A minibinder against a DUF5675 protein from Segatella hominis

A phenylalanine on a short helical stretch is the landmark of this site, with side chains from every helix of the binder gathered around it. It belongs to the target, a DUF5675 domain-containing protein from Segatella hominis, of which the sequence here may be a single domain. The binder has 72 residues, with three helices and connecting loops.

Target sequence: MEINLYRQIGTPWGLMGTILVEGILVYRTLEHPTHHLPAGEYKVEIMFNKNYRKKWMESPIDKELINVPMIRKKGARSIKTASRIPFFMPGNGAFTLKHGSIIIGKAGPAGLLLHTLDCYLDLYKVLEGAIGKGEEIRLIIQDIEQNEIPLSSVYLF

Starting binder: SLEDLSPEELVLLAYVVASPEGKKDGKPVIPSKEALEEAIKLIRKALKNDPGASDEDIENMVNEIRDAYEEQ

Folding the sequences together gives this model.
């Protein structure tokens, strides 16, 4: 399975992009503006995340919020500290971005994402299905050459 | 006036209001709780009439913003 992330617009409040899953599923993405993964090839594995699970332990237990699609360098032997491994996650805005993690959803104003939990759950089912077939999941992150976005187009007032 | 701003302009203004204005000891200055609540009001206004934003979407977003502030 191949997932392509196309980064389209960088702002001080978020790195906006589009993700394609086998060219079938299309979502908008938001990443940390300065602490995001380098462009390149990664593998995606659904794994238990101790720190992310702690956040949800007071809520009803959903497997998709206990196990998350973690993003690892291709050929990585061991995981760095678990608290720093990026993953696909639900989330709605620039104030909530985790280092290296990728929020998916539908487009909202100025890089806010809407319906992110629904989109995340859809992605999770597709990834889980591919893993169940014994497929490897590749993530290819590409910087689309968007030259500097003028601050005047952002209206910082 | 705020009534003349587009949803996109309102969200961008919220980011400015809540943005830290410099660094202290090499770390970003955390916005005041009052600045955060002002930013939340702007975001609610931006999404109030958005047909793609349910009341649940808006409330989830507000809760995530407040939770992120409490974690700092």
């Amino acid at each position: 399975m191949e997932i392509n992330l196309y980064r389209q617009i960088g702002t001080p409040w978020g790195l906006m992009g589009t993700i394609l899953v086998e060219g079938i599923l299309v979502y908008r993405t938001l990443e940390h503006p300065t602490h995001h993964l380098p462009a390149g090839e990664y593998k995606v594995e659904i794994m238990f995340n101790k720190n992310y699970r702690k956040k949800w332990m007071e809520s009803p237990i959903d497997k998709e919020l206990i196990n998350v699609p973690m993003i690892r360098k291709k050929g990585a032997r061991s995981i760095k500290t678990a608290s720093r491994i990026p993953f696909f996650m639900p989330g709605n805005g620039a104030f909530t971005l985790k280092h290296g993690s990728i929020i998916i959803g539908k487009a909202g104003p100025a890089g806010l994402l809407l319906h992110t939990l629904d989109c995340y759950l859809d992605l999770y089912k597709v990834l889980e299905g591919a893993i169940g077939k014994g497929e490897e999941i590749r993530l290819i992150i590409q910087d689309i050459e968007q030259n500097e976005i003028p601050l005047s187009s952002v209206y910082l007032f | 006036s705020l009534e003349d701003l587009s949803p996109e302009e309102l969200v961008l203004l919220a980011y400015v209001v809540a943005s830290p204005e410099g660094k202290k000891d090499g770390k970003p200055v955390i916005p005041s709780k009052e600045a955060l609540e002002e930013a939340i009001k702007l975001i609610r206004k931006a999404l109030k009439n958005d047909p793609g934003a349910s009341d649940e979407d808006i409330e989830n977003m507000v809760n995530e913003i407040r939770d992120a502030y409490e974690e700092q």

No binding was measured, and every structure and effect described here comes from a prediction model.

The phenylalanine is target F95, covered at the outset by binder A18, Y15, I43 and I65. The binder's first helix also lies against target P109, A110 and L112, while its third helix hydrogen bonds to target N92 and H115. Each variant is compared with the reference, meaning the best design so far, which is initially the starting binder.

With A18I on the binder, predicted affinity roughly matches the reference. The alanine, in the first helix, packs against target F95. Isoleucine offers more hydrocarbon to that ring, but the variant cannot be placed with confidence, so there is no evidence that the extra bulk finds a contact. The alanine stays.

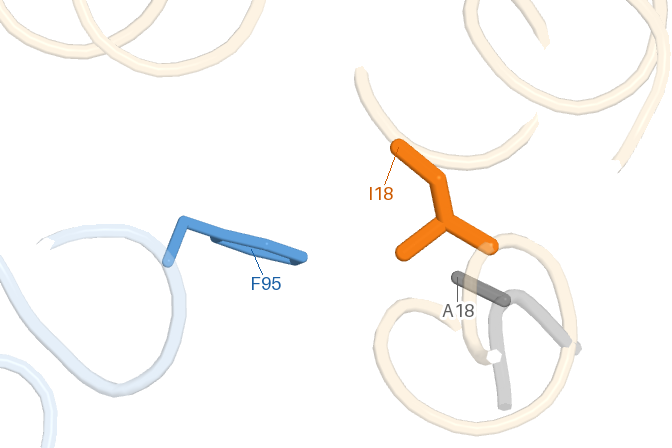
A18I beside target F95, with the old side chain in gray, the new one in orange and the target in blue. Here and below, any dashes link polar atoms that lie close in one sampled model; the discussion ignores those that don't recur across predictions.

Once L47M is made, the modelled interaction with the target is undermined. L47 reaches from the second helix to the ring of target P109. The methionine variant has no reliable pose; possibly a flexible, unbranched chain makes a less snug partner for proline than leucine does.

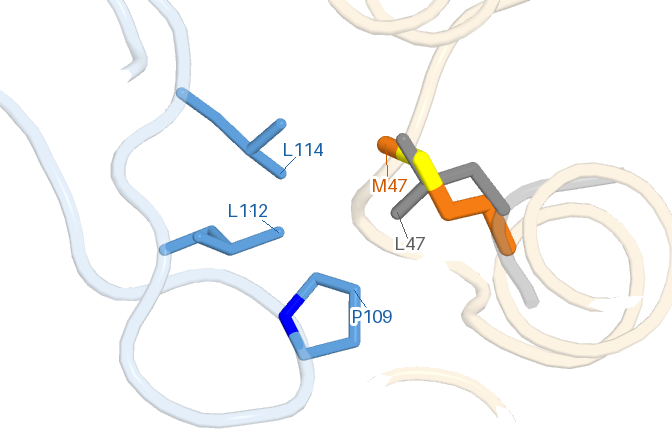
L47M with target P109, L112 and L114.

In this binder, E8D reduces predicted binding. E8, early in the first helix, rests against target A110. Aspartate keeps the charge but is a methylene shorter and less comfortable in a helix. Either could matter, though the placement of the variant is too uncertain to tell.

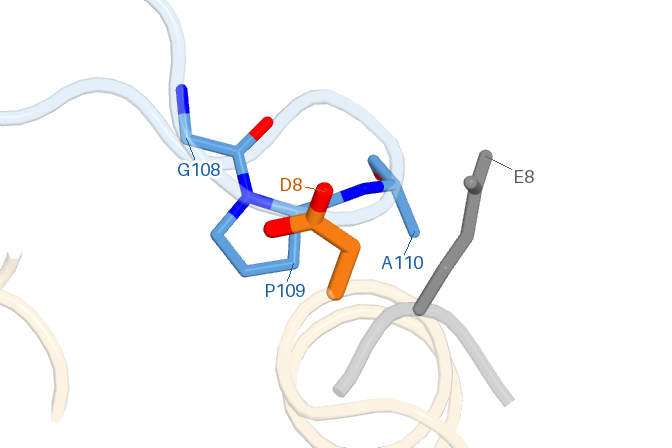
E8D, laid onto the earlier pose, with target G108, P109 and A110.

Given L12F, computed binding drops. L12 sits a turn further along and also packs on target A110. Phenylalanine is still hydrophobic, so I suspect that the broad, rigid ring fits badly here, but there is no trustworthy pose in which to check. L12 is retained.

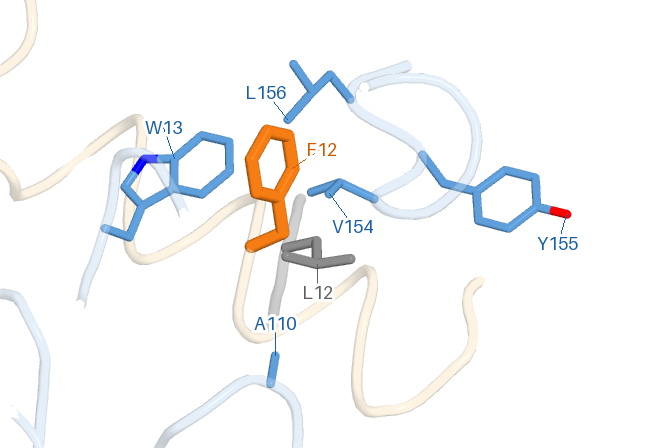
L12F, laid onto the earlier pose, with target W13, A110 and L156.

The A18N variant has lower predicted affinity than the reference. It replaces the methyl group against target F95 with a polar amide, and its position on the target is unresolved. Since isoleucine is about neutral at the same place, polarity is a likelier problem than size.

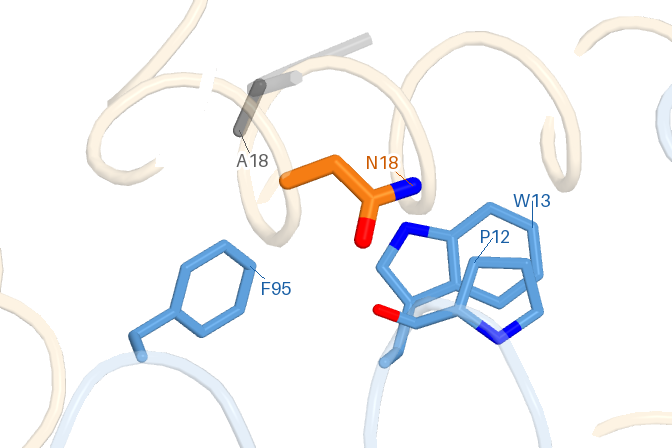
A18N, laid onto the earlier pose, with target P12, W13 and F95.

Once D57S is made, the interaction is predicted to weaken. D57, in the third helix, hydrogen bonds to target H115. Serine can form hydrogen bonds too, but it is shorter and uncharged and may not span the gap. The model settles on no pose that would confirm this.

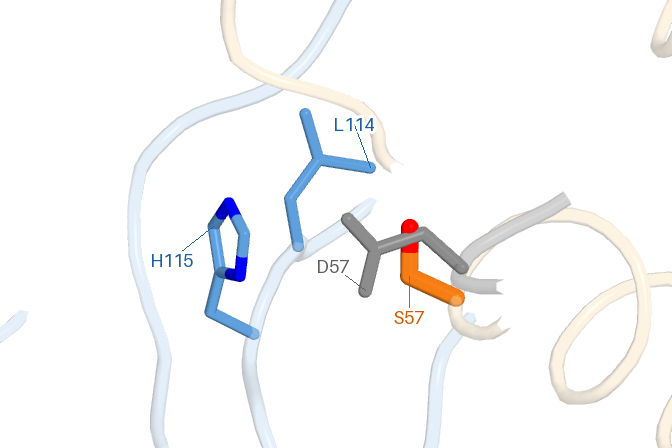
D57S, laid onto the earlier pose, with target L114 and H115.

E8M reduces the modelled binding of this binder. Methionine keeps roughly the length with which glutamate reaches target A110 but discards the charge, and again the complex is poorly defined. Taken with E8D, this suggests that neither charge nor length alone is enough, and E8 remains.

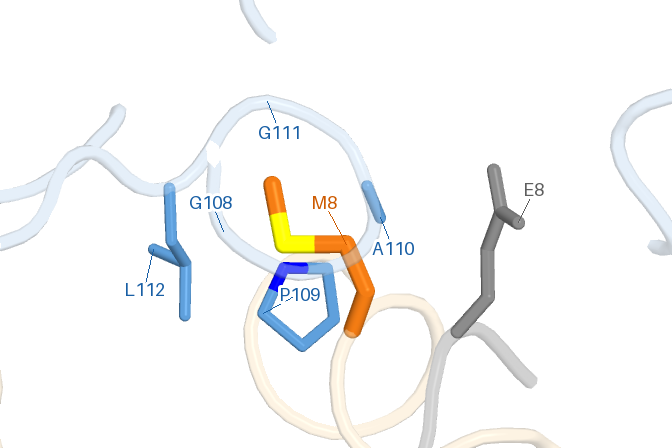
E8M, laid onto the earlier pose, with target P109, A110 and L112.

With Y15I, predicted binding falls. This first-helix tyrosine packs against target W13, A94 and F95 and hydrogen bonds to the backbone of A110. Isoleucine has neither the aromatic face nor the hydroxyl. Lacking a dependable pose, I cannot say which loss matters more, and the starting binder is still the reference.

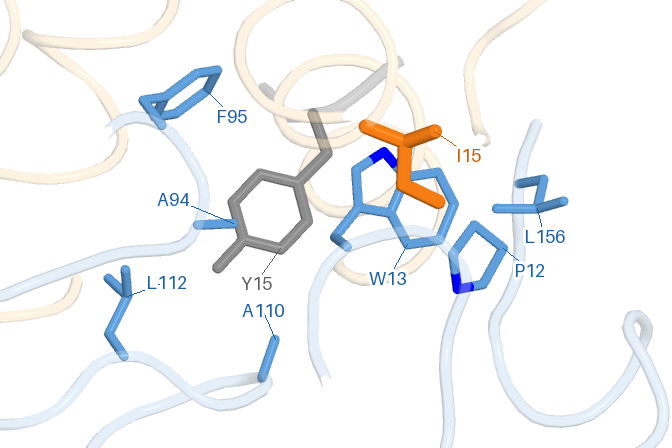
Y15I, laid onto the earlier pose, with target W13, A94, F95 and A110.

The D50Y variant has a predicted affinity far above the reference. In the loop between the second and third helices, the aspartate only grazes target P109, whereas the tyrosine packs on G108, P109 and L114. An aromatic ring suits this nonpolar strand surface much better than a carboxylate, which probably explains much of the gain.

The whole binder also shifts. Binder V16 now meets target W13, D57 packs on L114 and E64 hydrogen bonds to the backbone of G93, while A68 leaves T96. D50Y is carried forward in the new reference.

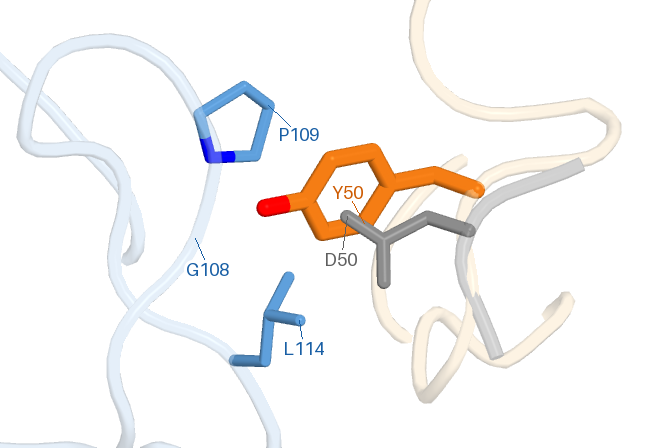
D50Y with target G108, P109 and L114.

Once A53I is added, the modelled interaction is severely undermined. A53 lies in the same loop as Y50 and packs on the same target residue, L114. No convincing pose emerges for the variant, but a beta-branched side chain may well crowd a spot that a methyl group already fills.

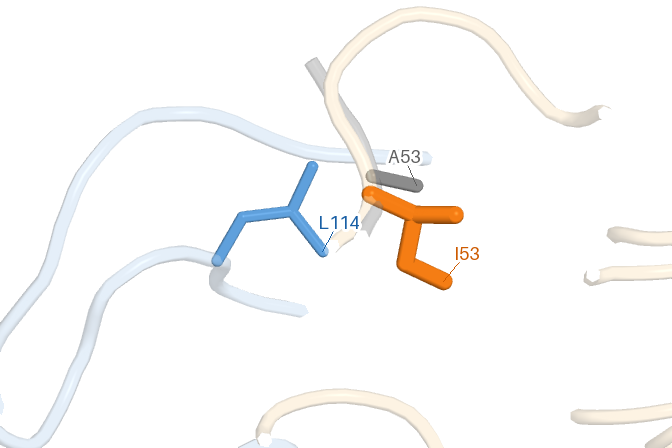
A53I beside target L114.

P20M sharply reduces predicted binding. P20, in the loop after the first helix, packs against target W13 and F95. Proline both stacks well on aromatic rings and restrains the backbone, and methionine may give up both advantages. That is conjecture, since the variant has no well-defined placement. The reference keeps A53 and P20.

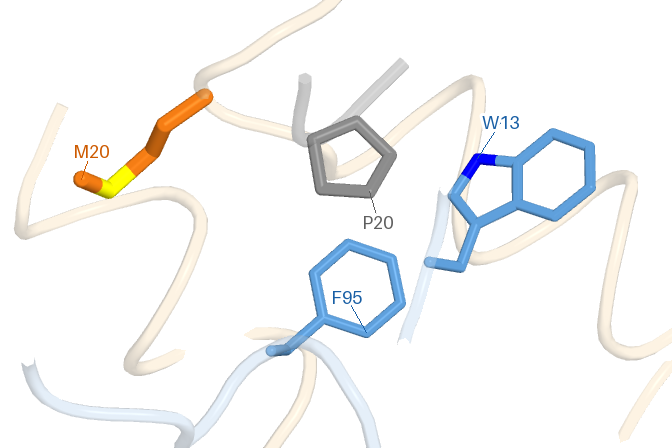
P20M, laid onto the earlier pose, with target W13 and F95.

Given K23M, computed binding rises steeply. The lysine, further along that loop, makes no lasting contact with the target. Methionine packs among target W13, H32, P33, A94 and L97, and its backbone hydrogen bonds to the backbone of P12. A flexible, uncharged chain can plausibly settle among these rings and aliphatic groups, where a lysine would have to shed the water around its charge.

The rest of the loop engages as well: binder S19 and P28 pack on target F95, and the G26 backbone hydrogen bonds to H32. The reference now carries D50Y+K23M.

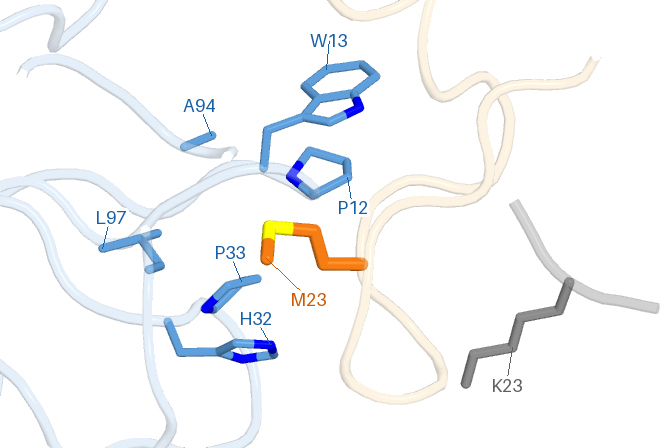
K23M, with the old binder laid onto the new pose, among target P12, W13, H32, P33, A94 and L97.

With E56R on the binder, predicted affinity decreases. Neither the glutamate nor the arginine at this third-helix position holds a contact with the target. Elsewhere, binder M23 loses its packing on target W13 and I30 loses F95. Local contacts do not explain how the charge reversal brings this about, and it is not kept.

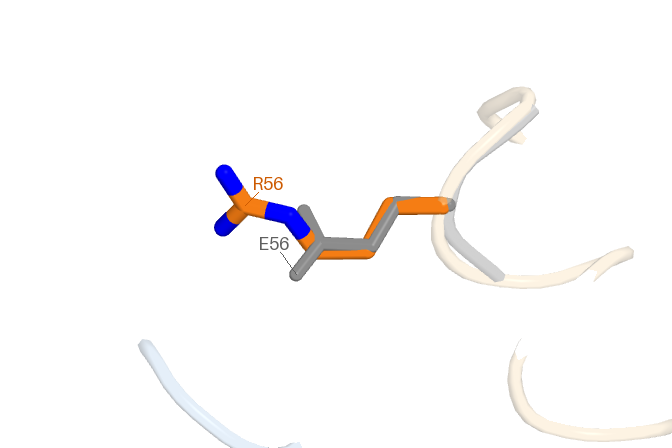
E56R, with no target residue close enough to be drawn.

Once S54T is made, the modelled interaction is essentially preserved. Serine and threonine alike only brush target H115 from the loop ahead of the third helix. The added methyl seems to find nothing to do at this edge of the interface, so the reference is unchanged.

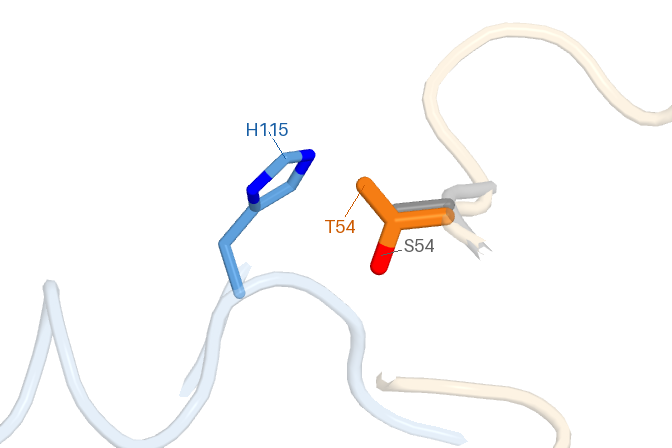
S54T near target H115.

In this binder, S19K reduces expected binding. S19 packs on target F95 and makes a backbone hydrogen bond to W13; lysine loses the bond and merely skims F95. Binder L12 gains a contact with W13, but M23 comes away from target P33 and A94, and P28 from F95. The long, charged side chain appears to unseat the loop, and serine stays.

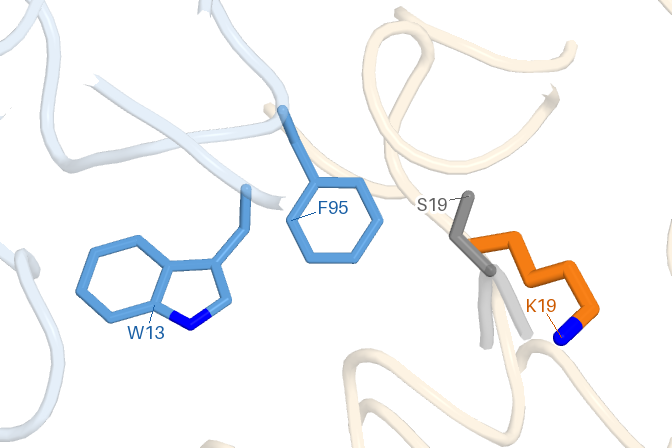
S19K with target W13 and F95.

Given D57S, now on the D50Y+K23M background, predicted binding drops steeply. Here the aspartate hydrogen bonds to target N92 and the backbone of H115 and packs on L114, while serine makes only glancing contact with L114 and H115. Binder E64 gains a hydrogen bond to N92 but loses the one to the G93 backbone, A53 slips off L114, and S19 off F95. Serine fares worse on both backgrounds, which suggests that the carboxylate's reach helps to anchor the third helix. D57 is retained.

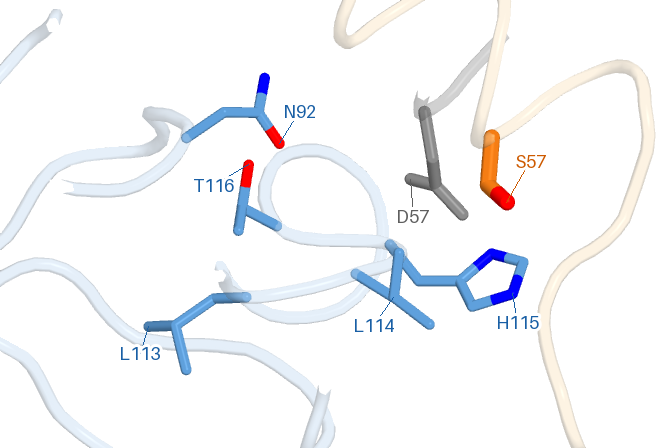
D57S with target N92, L114 and H115.

The M23R variant has a predicted affinity far below the reference. Arginine gives up the methionine's packing around target W13 and L97 and the backbone bond to P12, and only just reaches H35. Binder S19 and I30 both lose F95, and a new salt bridge from binder D67 to target K55 does not compensate. Like lysine, arginine is long but fails to settle in, so the pocket probably disfavors positive charge.

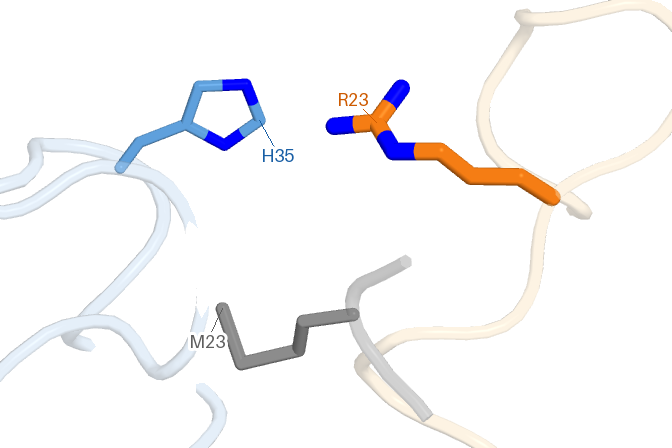
M23R, with the old binder laid onto the new pose, near target H35.

The best design overall is D50Y+K23M, which has a confidently modelled interface and is predicted to bind far better than the starting binder.

Final binder: SLEDLSPEELVLLAYVVASPEGMKDGKPVIPSKEALEEAIKLIRKALKNYPGASDEDIENMVNEIRDAYEEQ

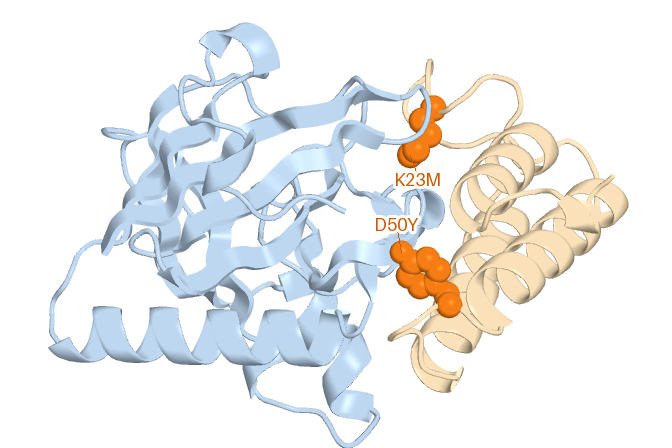
The final complex, with the target in pale blue, the binder in pale orange and the substituted side chains Y50 and M23 as orange spheres.

The predictions favor a binder that surrounds target F95 and holds a nonpolar patch on either side of it. One patch, formed by target W13, H32, P33, A94 and L97, suits a flexible, uncharged side chain such as methionine at binder position 23. The other, G108, P109 and L114, suits an aromatic ring such as tyrosine at position 50. Around F95 and W13, the preferred binder residues are tyrosine at 15, a nonpolar residue at 18, serine at 19 and proline at 20. Against target P109 and A110, binder E8, L12 and L47 outperform the replacements tried. The main polar anchor appears to be aspartate at 57, bridging target N92 and H115, with E64 bonding to the backbone nearby.

The models argue against positive charge at binder positions 19 and 23, a polar amide at 18, added bulk at 12 or 53, and serine in place of the aspartate at 57. Position 54 tolerates a conservative change, but the predicted cost of E56R is a reminder that even a residue outside the interface may not be free to vary.